The target is an MPN domain-containing protein from Coprobacillus cateniformis, possibly a single domain of the full protein.

Target sequence: MNKLDRIKEFLINDIHLSKEAEEVVLLIGLDTQLNMTGFFEVSRGSIEESLCVPRDVFKRLLLANASAFVIAHNHPSENPEPSLEDINNARALREASEIMGIKMVDYLIAAGDNIISFKKENIF

Starting binder, a nanobody numbered sequentially rather than by an antibody scheme: QVQLVESGGGLVRTGGSLRLSCAASGSLSENYPIKWYRQAPGLQREWIATIVHGTRKKYASSVEGRFTGSRENEETVYLYLNNLEPEDTAVYYCEVFDFNEDRSYWGQGTQVTVSS

In silico complex, binder last:
């Protein structure tokens, strides 16, 4: 099983991201061998201003000496469909990651027992 | 490798409280999820709590509001069991998952018995 598939299992089976009652954004920092260098909760709550801004992501990645990352959030409704806001956030983080030189490996949405990979779904 | 030892179990009356501890033989990364499970006689092992970073905590619905987990330091995690009921009688286990090694470490368990 590759490291990226293990990240999905980790988020469901060990972190229980799909059991969150509110929207939670998690960040996994990785080294060049895809070993975890850090694990962070970046935001929590469904307030309209609960944006995952690049500053909050990259400050954590720099402190963790990460060279790559995965970001994930849940949909408490269990609806797996990415919103337009989700897509825009993922694209903004990808653009920032290219400037920062820290690779965005994937953006994941956990909904019930499902995980949607933006990379696998060709959203970016 | 890492050894885990649970302690703090015992016999308690309904409505009572206990503090379980999970002690590691070495320092544990803050990134490692520490999970609590229990197994009642004749039943499958049940997940009851997960603690990451000492501050991110999740609980099974069966224990939420009554049980509270906390991380004391790099080697010790606690589980506070409050308002215990006979249905809480079980062997309680802690597990630590090391993502980078893809490996779980388990303790031997500590018995909790709740009498009426």
């Amino acid at each position: 099983m590759n490291k990226l598939d293990r990240i999905k299992e980790f988020l469901i089976n060990d972190i229980h991201l799909s059991k969150e009652a509110e929207e939670v954004v998690l960040l996994i920092g990785l080294d060049t061998q895809l070993n975890m260098t850090g694990f962070f909760e970046v935001s929590r709550g469904s307030i309209e201003e609960s944006l995952c801004v690049p500053r909050d992501v990259f400050k954590r990645l720099l402190l963790a000496n990460a060279s790559a990352f995965v970001i994930a959030h849940n949909h408490p409704s269990e609806n797996p469909e990415p919103s337009l806001e989700d897509i825009n956030n993922a694209r903004a983080l990808r653009e920032a990651s290219e400037i920062m030189g820290i690779k965005m490996v994937d953006y994941l949405i956990a909904a019930g027992d499902n995980i949607i990979s933006f990379k696998k779904e060709n959203i970016f | 490798q890492v050894q885990l030892v649970e302690s703090g179990g015992g016999l308690v009356r309904t409505g009572g409280s206990l503090r379980l501890s999970c002690a590691a033989s070495g320092s544990l990364s803050e990134n490692y999820p520490i999970k609590w499970y229990r197994q009642a006689p004749g039943l499958q092992r049940e997940w009851i709590a997960t603690i990451v970073h000492g501050t991110r905590k999740k609980y099974a619905s069966s224990v939420e509001g009554r049980f509270t987990g906390s991380r004391e330091n790099e080697e010790t995690v606690y589980l506070y069991l409050n308002n215990l009921e006979p249905e809480d009688t079980a062997v309680y286990y802690c597990e630590v998952f090391d993502f980078n090694e893809d490996r779980s470490y388990w303790g031997q368990g500590t018995q909790v018995t709740v009498s009426s």

The target's site spans helical residues (R6, I7, F10, D14, I15), strand residues (including T37 to E41 and R44) and loop residues (H16, E20, N35, M36). All structures and binding outcomes here are predicted, not measured. Each round mutates the template, the best binder so far, and is compared with it.

## Round 1

According to the prediction, V52→A, R56→M and F99→L make the binder much worse at holding the target. The variant cannot be placed reliably. In the template, V52 rests on target F39, R56 forms salt bridges with target E20 and E41, and F99 lies against target R6, I7, F10 and M36. Lost charge and reduced hydrophobic bulk could both contribute.

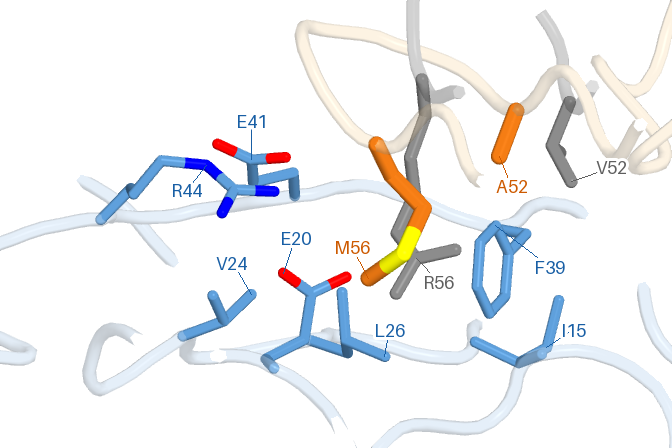
R56→M and V52→A near target E20, F39 and E41, with old side chains gray, new ones orange and target residues blue. Dashes in these pictures mark polar contacts in a single prediction; the text follows the consensus of the predictions, so the two can differ.

## Round 2

The CDR1 mutation P33→I gives a binder predicted to be about as tight as the template. Proline touches target F10 and D14, while isoleucine keeps only F10. Binder T50 trades its hydrogen bond to target H16 for one to the D14 backbone, which may even things out. The template stays.

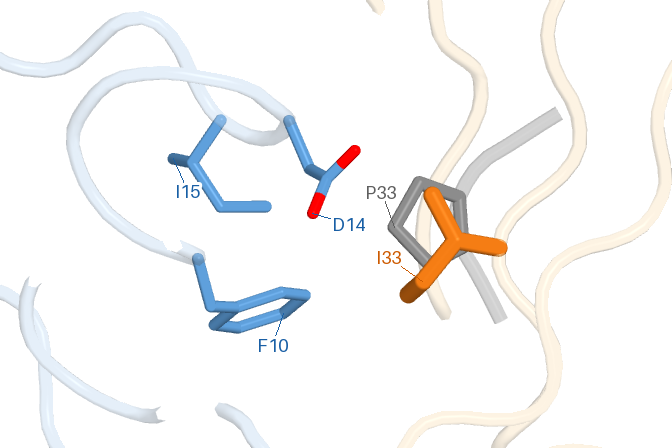
P33→I beside target F10, D14 and I15.

## Round 3

Once N31→K, K35→N and D102→E are made, the modelled interaction is badly undermined. No dependable complex emerges. Binder N31 had hydrogen-bonded to the target F39 backbone, and K35 and D102 had paired with target D14 and R6. Glutamate keeps its charge, but asparagine cannot replace lysine's salt bridge, one possible cause.

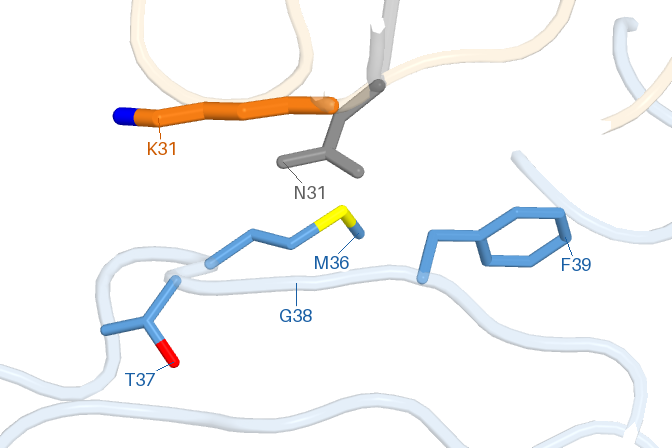
N31→K beside target M36, T37, G38 and F39.

## Round 4

The K57→L, K58→R and S104→R variant has a higher predicted affinity than the template. In CDR3, R104 reaches target D14 with a salt bridge, where serine made no lasting contact. In CDR2, R58 keeps lysine's pairing with target E20 and also leans on H16, while position 57 stays off the target. Extra positive charge near an acidic residue plausibly helps, though no mutation is isolated. All three enter the template.

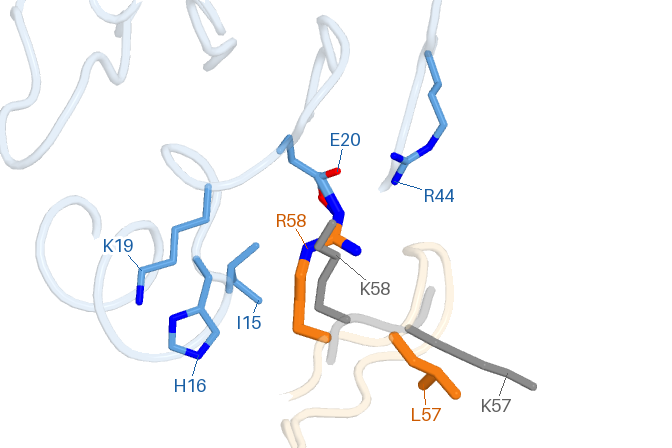
K58→R and K57→L near target H16, E20 and R44.

## Round 5

With N31→S, D102→I and R104→Y, computed affinity falls far below the template's. The binder finds no convincing position. Isoleucine and tyrosine are uncharged, so the salt bridges to target R6 and D14 cannot form, and serine may be too short for N31's bond to the target F39 backbone.

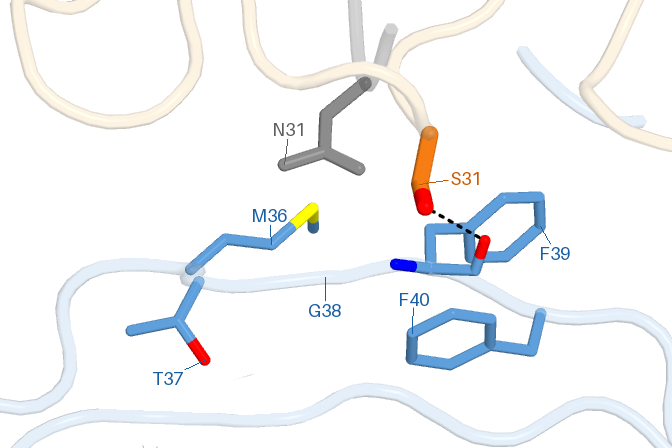
N31→S beside target M36, G38 and F39.

## Round 6

Introduced alone, R58→G is a roughly neutral change for predicted binding. Glycine gives up the contact with target H16 and the salt bridge to E20, but binder R56 now pairs with E20. That neighbor may be covering for the loss. The template keeps R58.

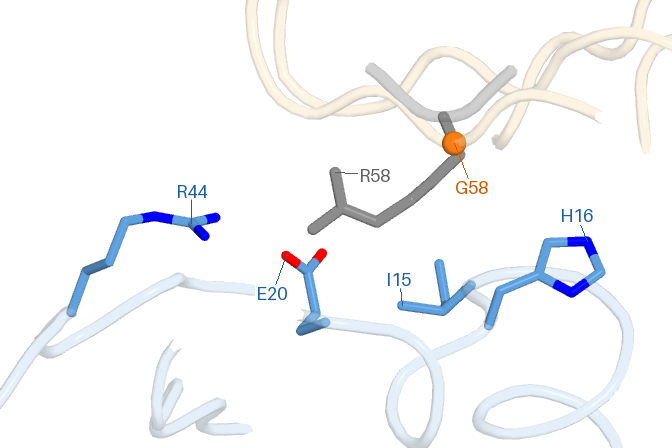
R58→G near target H16 and E20.

## Round 7

The prediction has P33→T, R58→Y and F99→D leaving the binder far less able to hold the target. Its placement is uncertain. Positions 33 and 58, which face target F10 and E20, have each tolerated a substitution. Suspicion therefore falls on D99, which puts a charge where phenylalanine met target I7, F10 and M36.

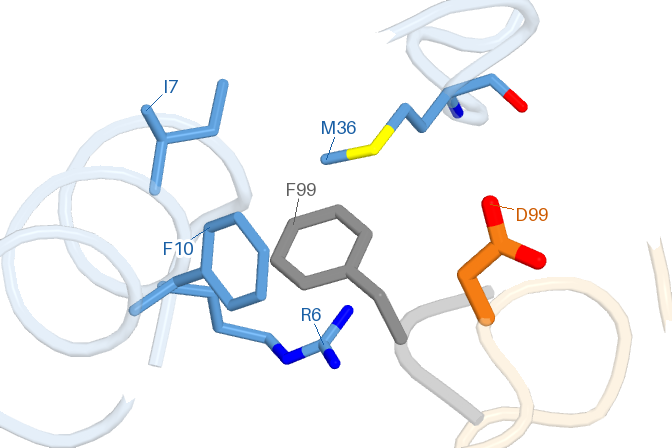
F99→D, overlaid on the earlier design's pose, with target R6, I7, F10 and M36.

## Round 8

Combining P33→M, N100→F and D102→H yields a much looser binder in the model. No trustworthy pose is found. Phenylalanine lacks the amide with which N100 hydrogen-bonds to the target M36 backbone, histidine lacks the negative charge that suits target R6, and methionine adds length beside target F10. Their effects cannot be separated.

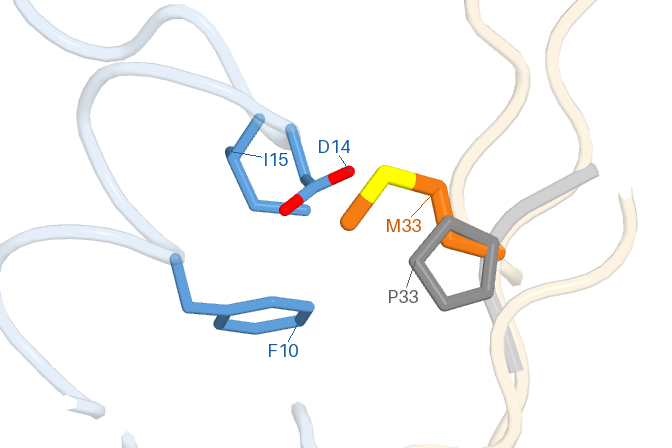
P33→M, overlaid on the earlier design's pose, with target F10, D14 and I15.

## Round 9

With P33→L in place, the predicted interaction is strengthened. Leucine sits against target F10, as proline did. The differences lie elsewhere: binder N31 gains hydrogen bonds to the backbone of target M36 and T37, and T50 to that of D14. Leucine may let CDR1 settle differently, although its F10 contact does not explain why it outperforms isoleucine. L33 joins the template.

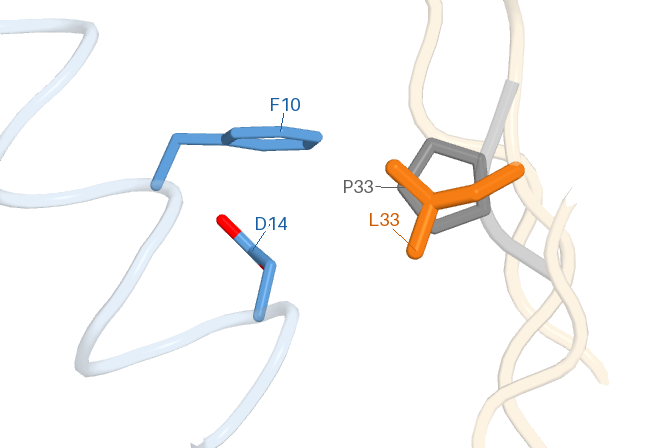
P33→L beside target F10 and D14.

## Round 10

The S29→I, E30→G and F97→T variant appears to have much lower affinity, as computed against the template. It has no well-defined binding mode. Binder S29 and E30 made no persistent contact, whereas F97 covered target F10 and D14. Losing that ring is a likely cause, though glycine could also loosen CDR1.

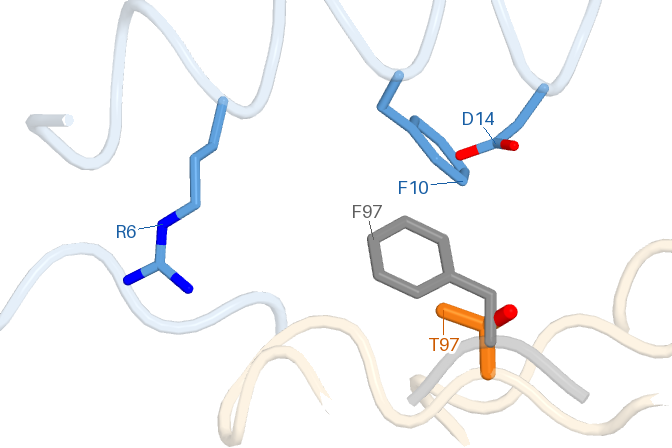
F97→T near target R6, F10 and D14.

## Round 11

For K35→S, R56→Q and N100→Q, predicted affinity is decreased relative to the template. The binder shifts. S35 loses lysine's salt bridge to target D14, and Q56 only grazes target E41, where arginine paired with both E20 and E41. Q100 no longer bonds to the target M36 backbone. New contacts between binder Y37 and target H16 apparently do not repay these polar losses.

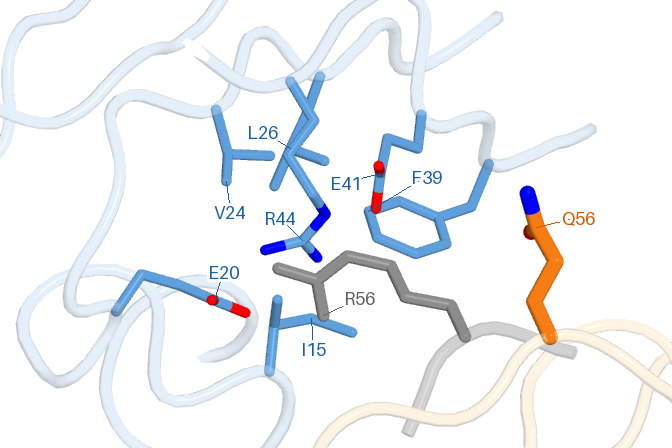
R56→Q near target E20, E41 and R44.

## Round 12

Together, N31→A, L33→I, F97→L and F99→T are a major setback for predicted binding. The model cannot settle on a complex. Both CDR3 rings that met target F10 are gone, L33 beside it is reshaped, and alanine cannot make N31's side-chain hydrogen bonds. The hydrophobic patch may simply be left too poorly covered.

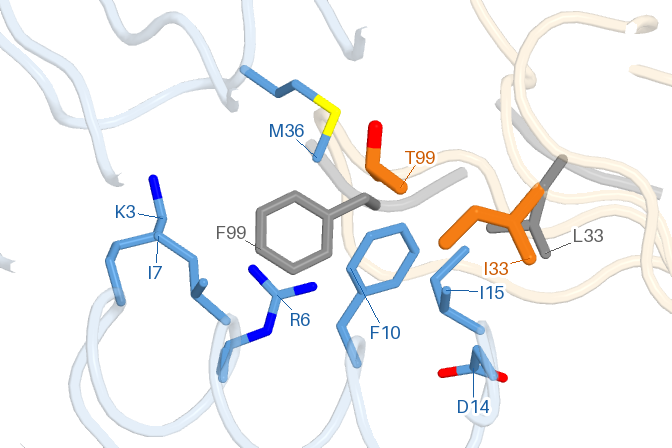
F99→T and L33→I, overlaid on the earlier design's pose, with target I7, F10, I15 and M36.

## Round 13

By prediction, N31→F, H53→G and D102→G make the binder much worse at holding the target. F31 lies along target M36, T37 and G38 but forfeits asparagine's hydrogen bonds there. G53 loses histidine's faint contact with target F39, and G102 drops the salt bridge to target R6. The added nonpolar contact seemingly cannot offset these losses in this pose.

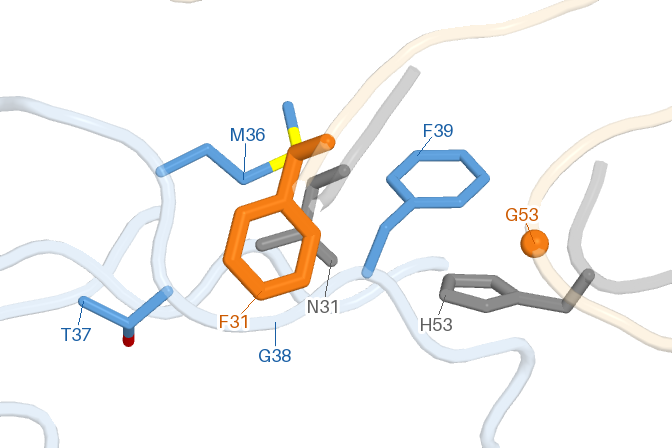
N31→F and H53→G along target M36 to F39.

## Round 14

The set V52→W, R56→W, F99→W and D102→G produces a binder expected to be far looser than the template. It cannot be docked with any certainty. Tryptophans may crowd target F39 and the F10 patch, where valine and phenylalanine fitted. The salt bridges from binder R56 and D102 are also removed.

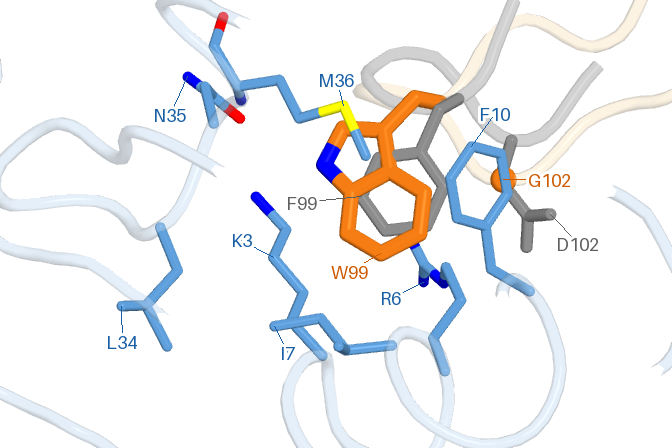
F99→W and D102→G near target R6, I7, F10 and M36.

## Round 15

Once S29→I, L33→P, R56→S and F99→V are made, the modelled interaction is greatly strengthened. The pose moves. Leucine 33 touched only target F10, but the restored proline meets F10, I15 and F39. V99 keeps phenylalanine's contacts with target R6, F10 and M36, losing I7. S56 gives up the salt bridges to target E20 and E41, yet removes a positive charge from beside target R44. I29 stays clear of the target.

Binder H53 now makes a backbone-to-backbone hydrogen bond with target F39, and Y32 reaches target M36. Smaller side chains may allow a closer fit, but the credit belongs to the set, which becomes the template.

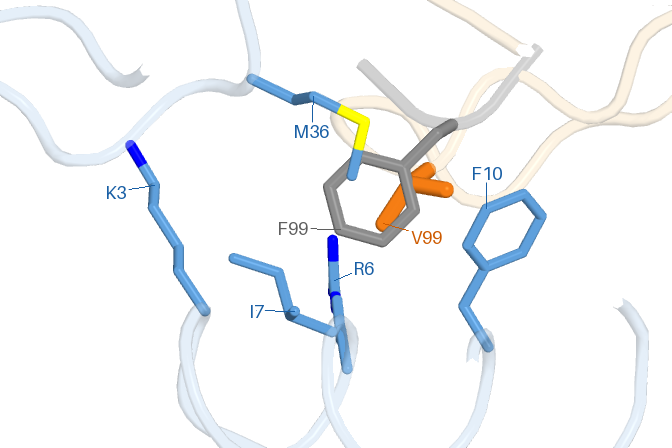
F99→V among target R6, I7, F10 and M36.

## Round 16

The N31→F, F97→Y and D102→G variant shows about the same predicted affinity as the template. Asparagine 31 touched target T37, while F31 reaches target F40, L63 and A64 and bonds backbone to backbone with F39, as H53 loses that bond. Y97 keeps a ring on target F10. D102 was only brushing target R6, so glycine probably costs little. Two of these mutations appeared in round 13, suggesting that pose or accompanying mutations matter. The template is unchanged.

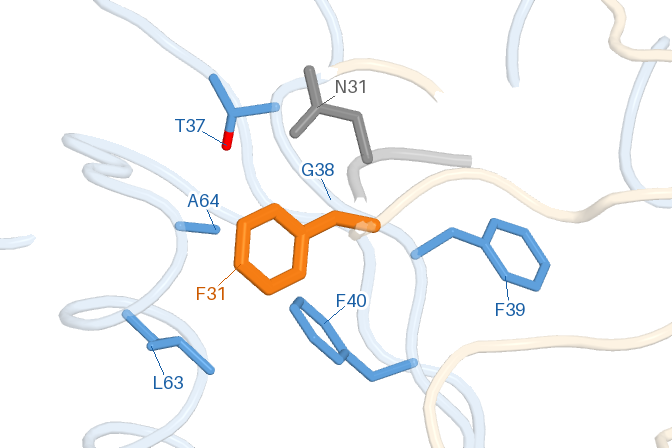
N31→F, with the old binder overlaid on the new pose, near target F39, F40, L63 and A64.

## Round 17

With V52→L, H53→M and L57→Y in CDR2, computed affinity drops sharply. L52 extends valine's contact from target F39 to E41, and Y57 gains target I15 and E20. However, M53 loses histidine's contact with target F40 and its backbone bond to F39, and position 57 loses its backbone bond to target R44. Bulkier side chains may push the loop out of register.

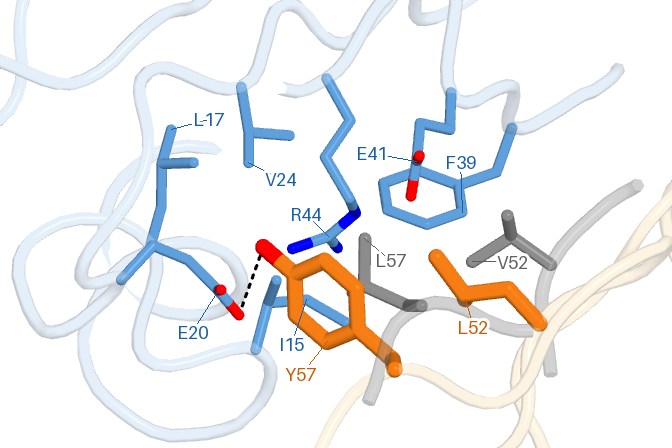
L57→Y and V52→L near target I15, E20, F39, E41 and R44.

## Round 18

As a group, Y32→W, T55→I, V99→A and D102→E are a large setback for modelled binding. W32 still meets target M36, and I55 moves from target E41 to V42 and S43. A99 keeps only target F10, letting go of R6 and M36. E102 forms a salt bridge with target R6 but approaches the like-charged E9. CDR2's backbone bonds to target F39 and R44 also vanish, and may matter alongside the thinner hydrophobic cover.

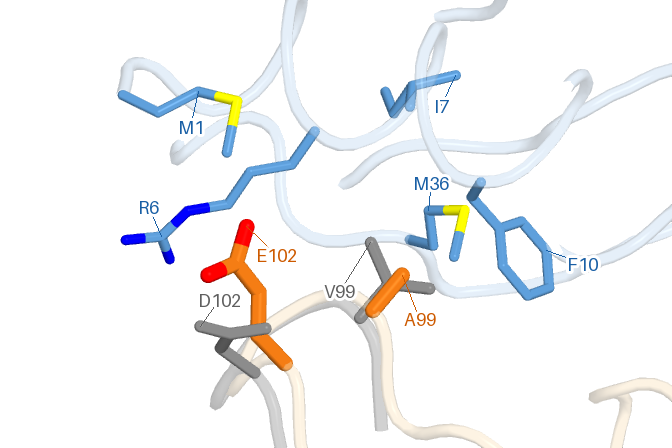
V99→A and D102→E near target R6, F10 and M36.

## Round 19

According to the prediction, T55→G, L57→I and R58→Y leave the binder much poorer at holding the target. G55 loses threonine's contact with target E41, and I57 loses the backbone bond to target R44. Y58 touches target H16 and K19 and hydrogen-bonds to E20, in place of arginine's salt bridge. The binder shifts and P33 leaves target F39, so the cost may lie in the altered seating.

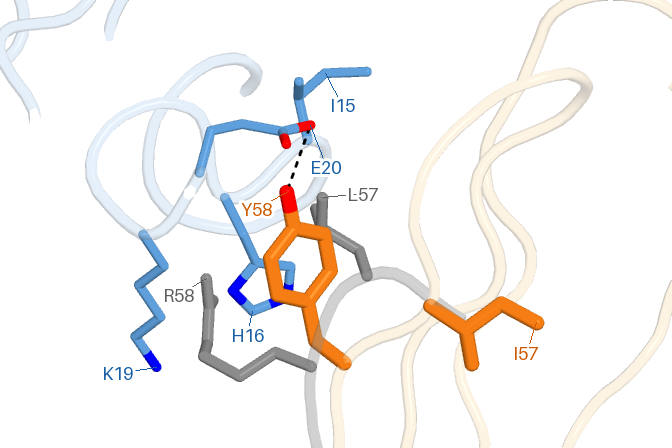
R58→Y and L57→I, with the old binder overlaid on the new pose, near target I15, H16, K19 and E20.

## What the target wants

The best design is the round 15 template, predicted to bind far better than the start, with a confidently modelled interface. It carries S29→I, R56→S, K57→L, K58→R, F99→V and S104→R.

Final sequence: QVQLVESGGGLVRTGGSLRLSCAASGSLIENYPIKWYRQAPGLQREWIATIVHGTSLRYASSVEGRFTGSRENEETVYLYLNNLEPEDTAVYYCEVFDVNEDRRYWGQGTQVTVSS

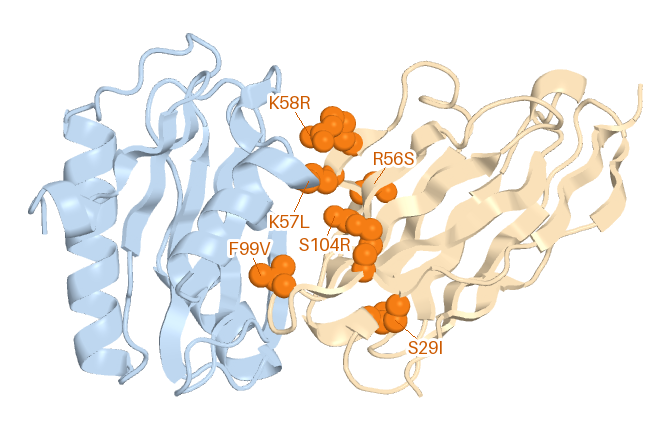
The whole final complex, with the target pale blue, the binder pale orange and side chains that differ from the start as orange spheres.

The predictions favor nonpolar cover over target F10 and its neighbors I15, M36 and F39. On the binder, that means proline at 33 in the final pose, a ring at 97, and valines at 52 and 99. They also favor positive residues facing the target's acids: K35 and R104 at D14, and R58 at E20, although R58 was dispensable while R56 was present.

Backbone hydrogen bonds appear to set the register, linking binder H53 to target F39, L57 to target R44, and N100 to target R6 and M36. The best design keeps asparagine at 100 and a small serine at 56, near target R44.

The predictions argue against charged or very small residues at binder position 99, losing the ring at 97, and bulky CDR2 substitutions that disturb the backbone bonds. These cautions come from combined mutations, so they are inferences about each position.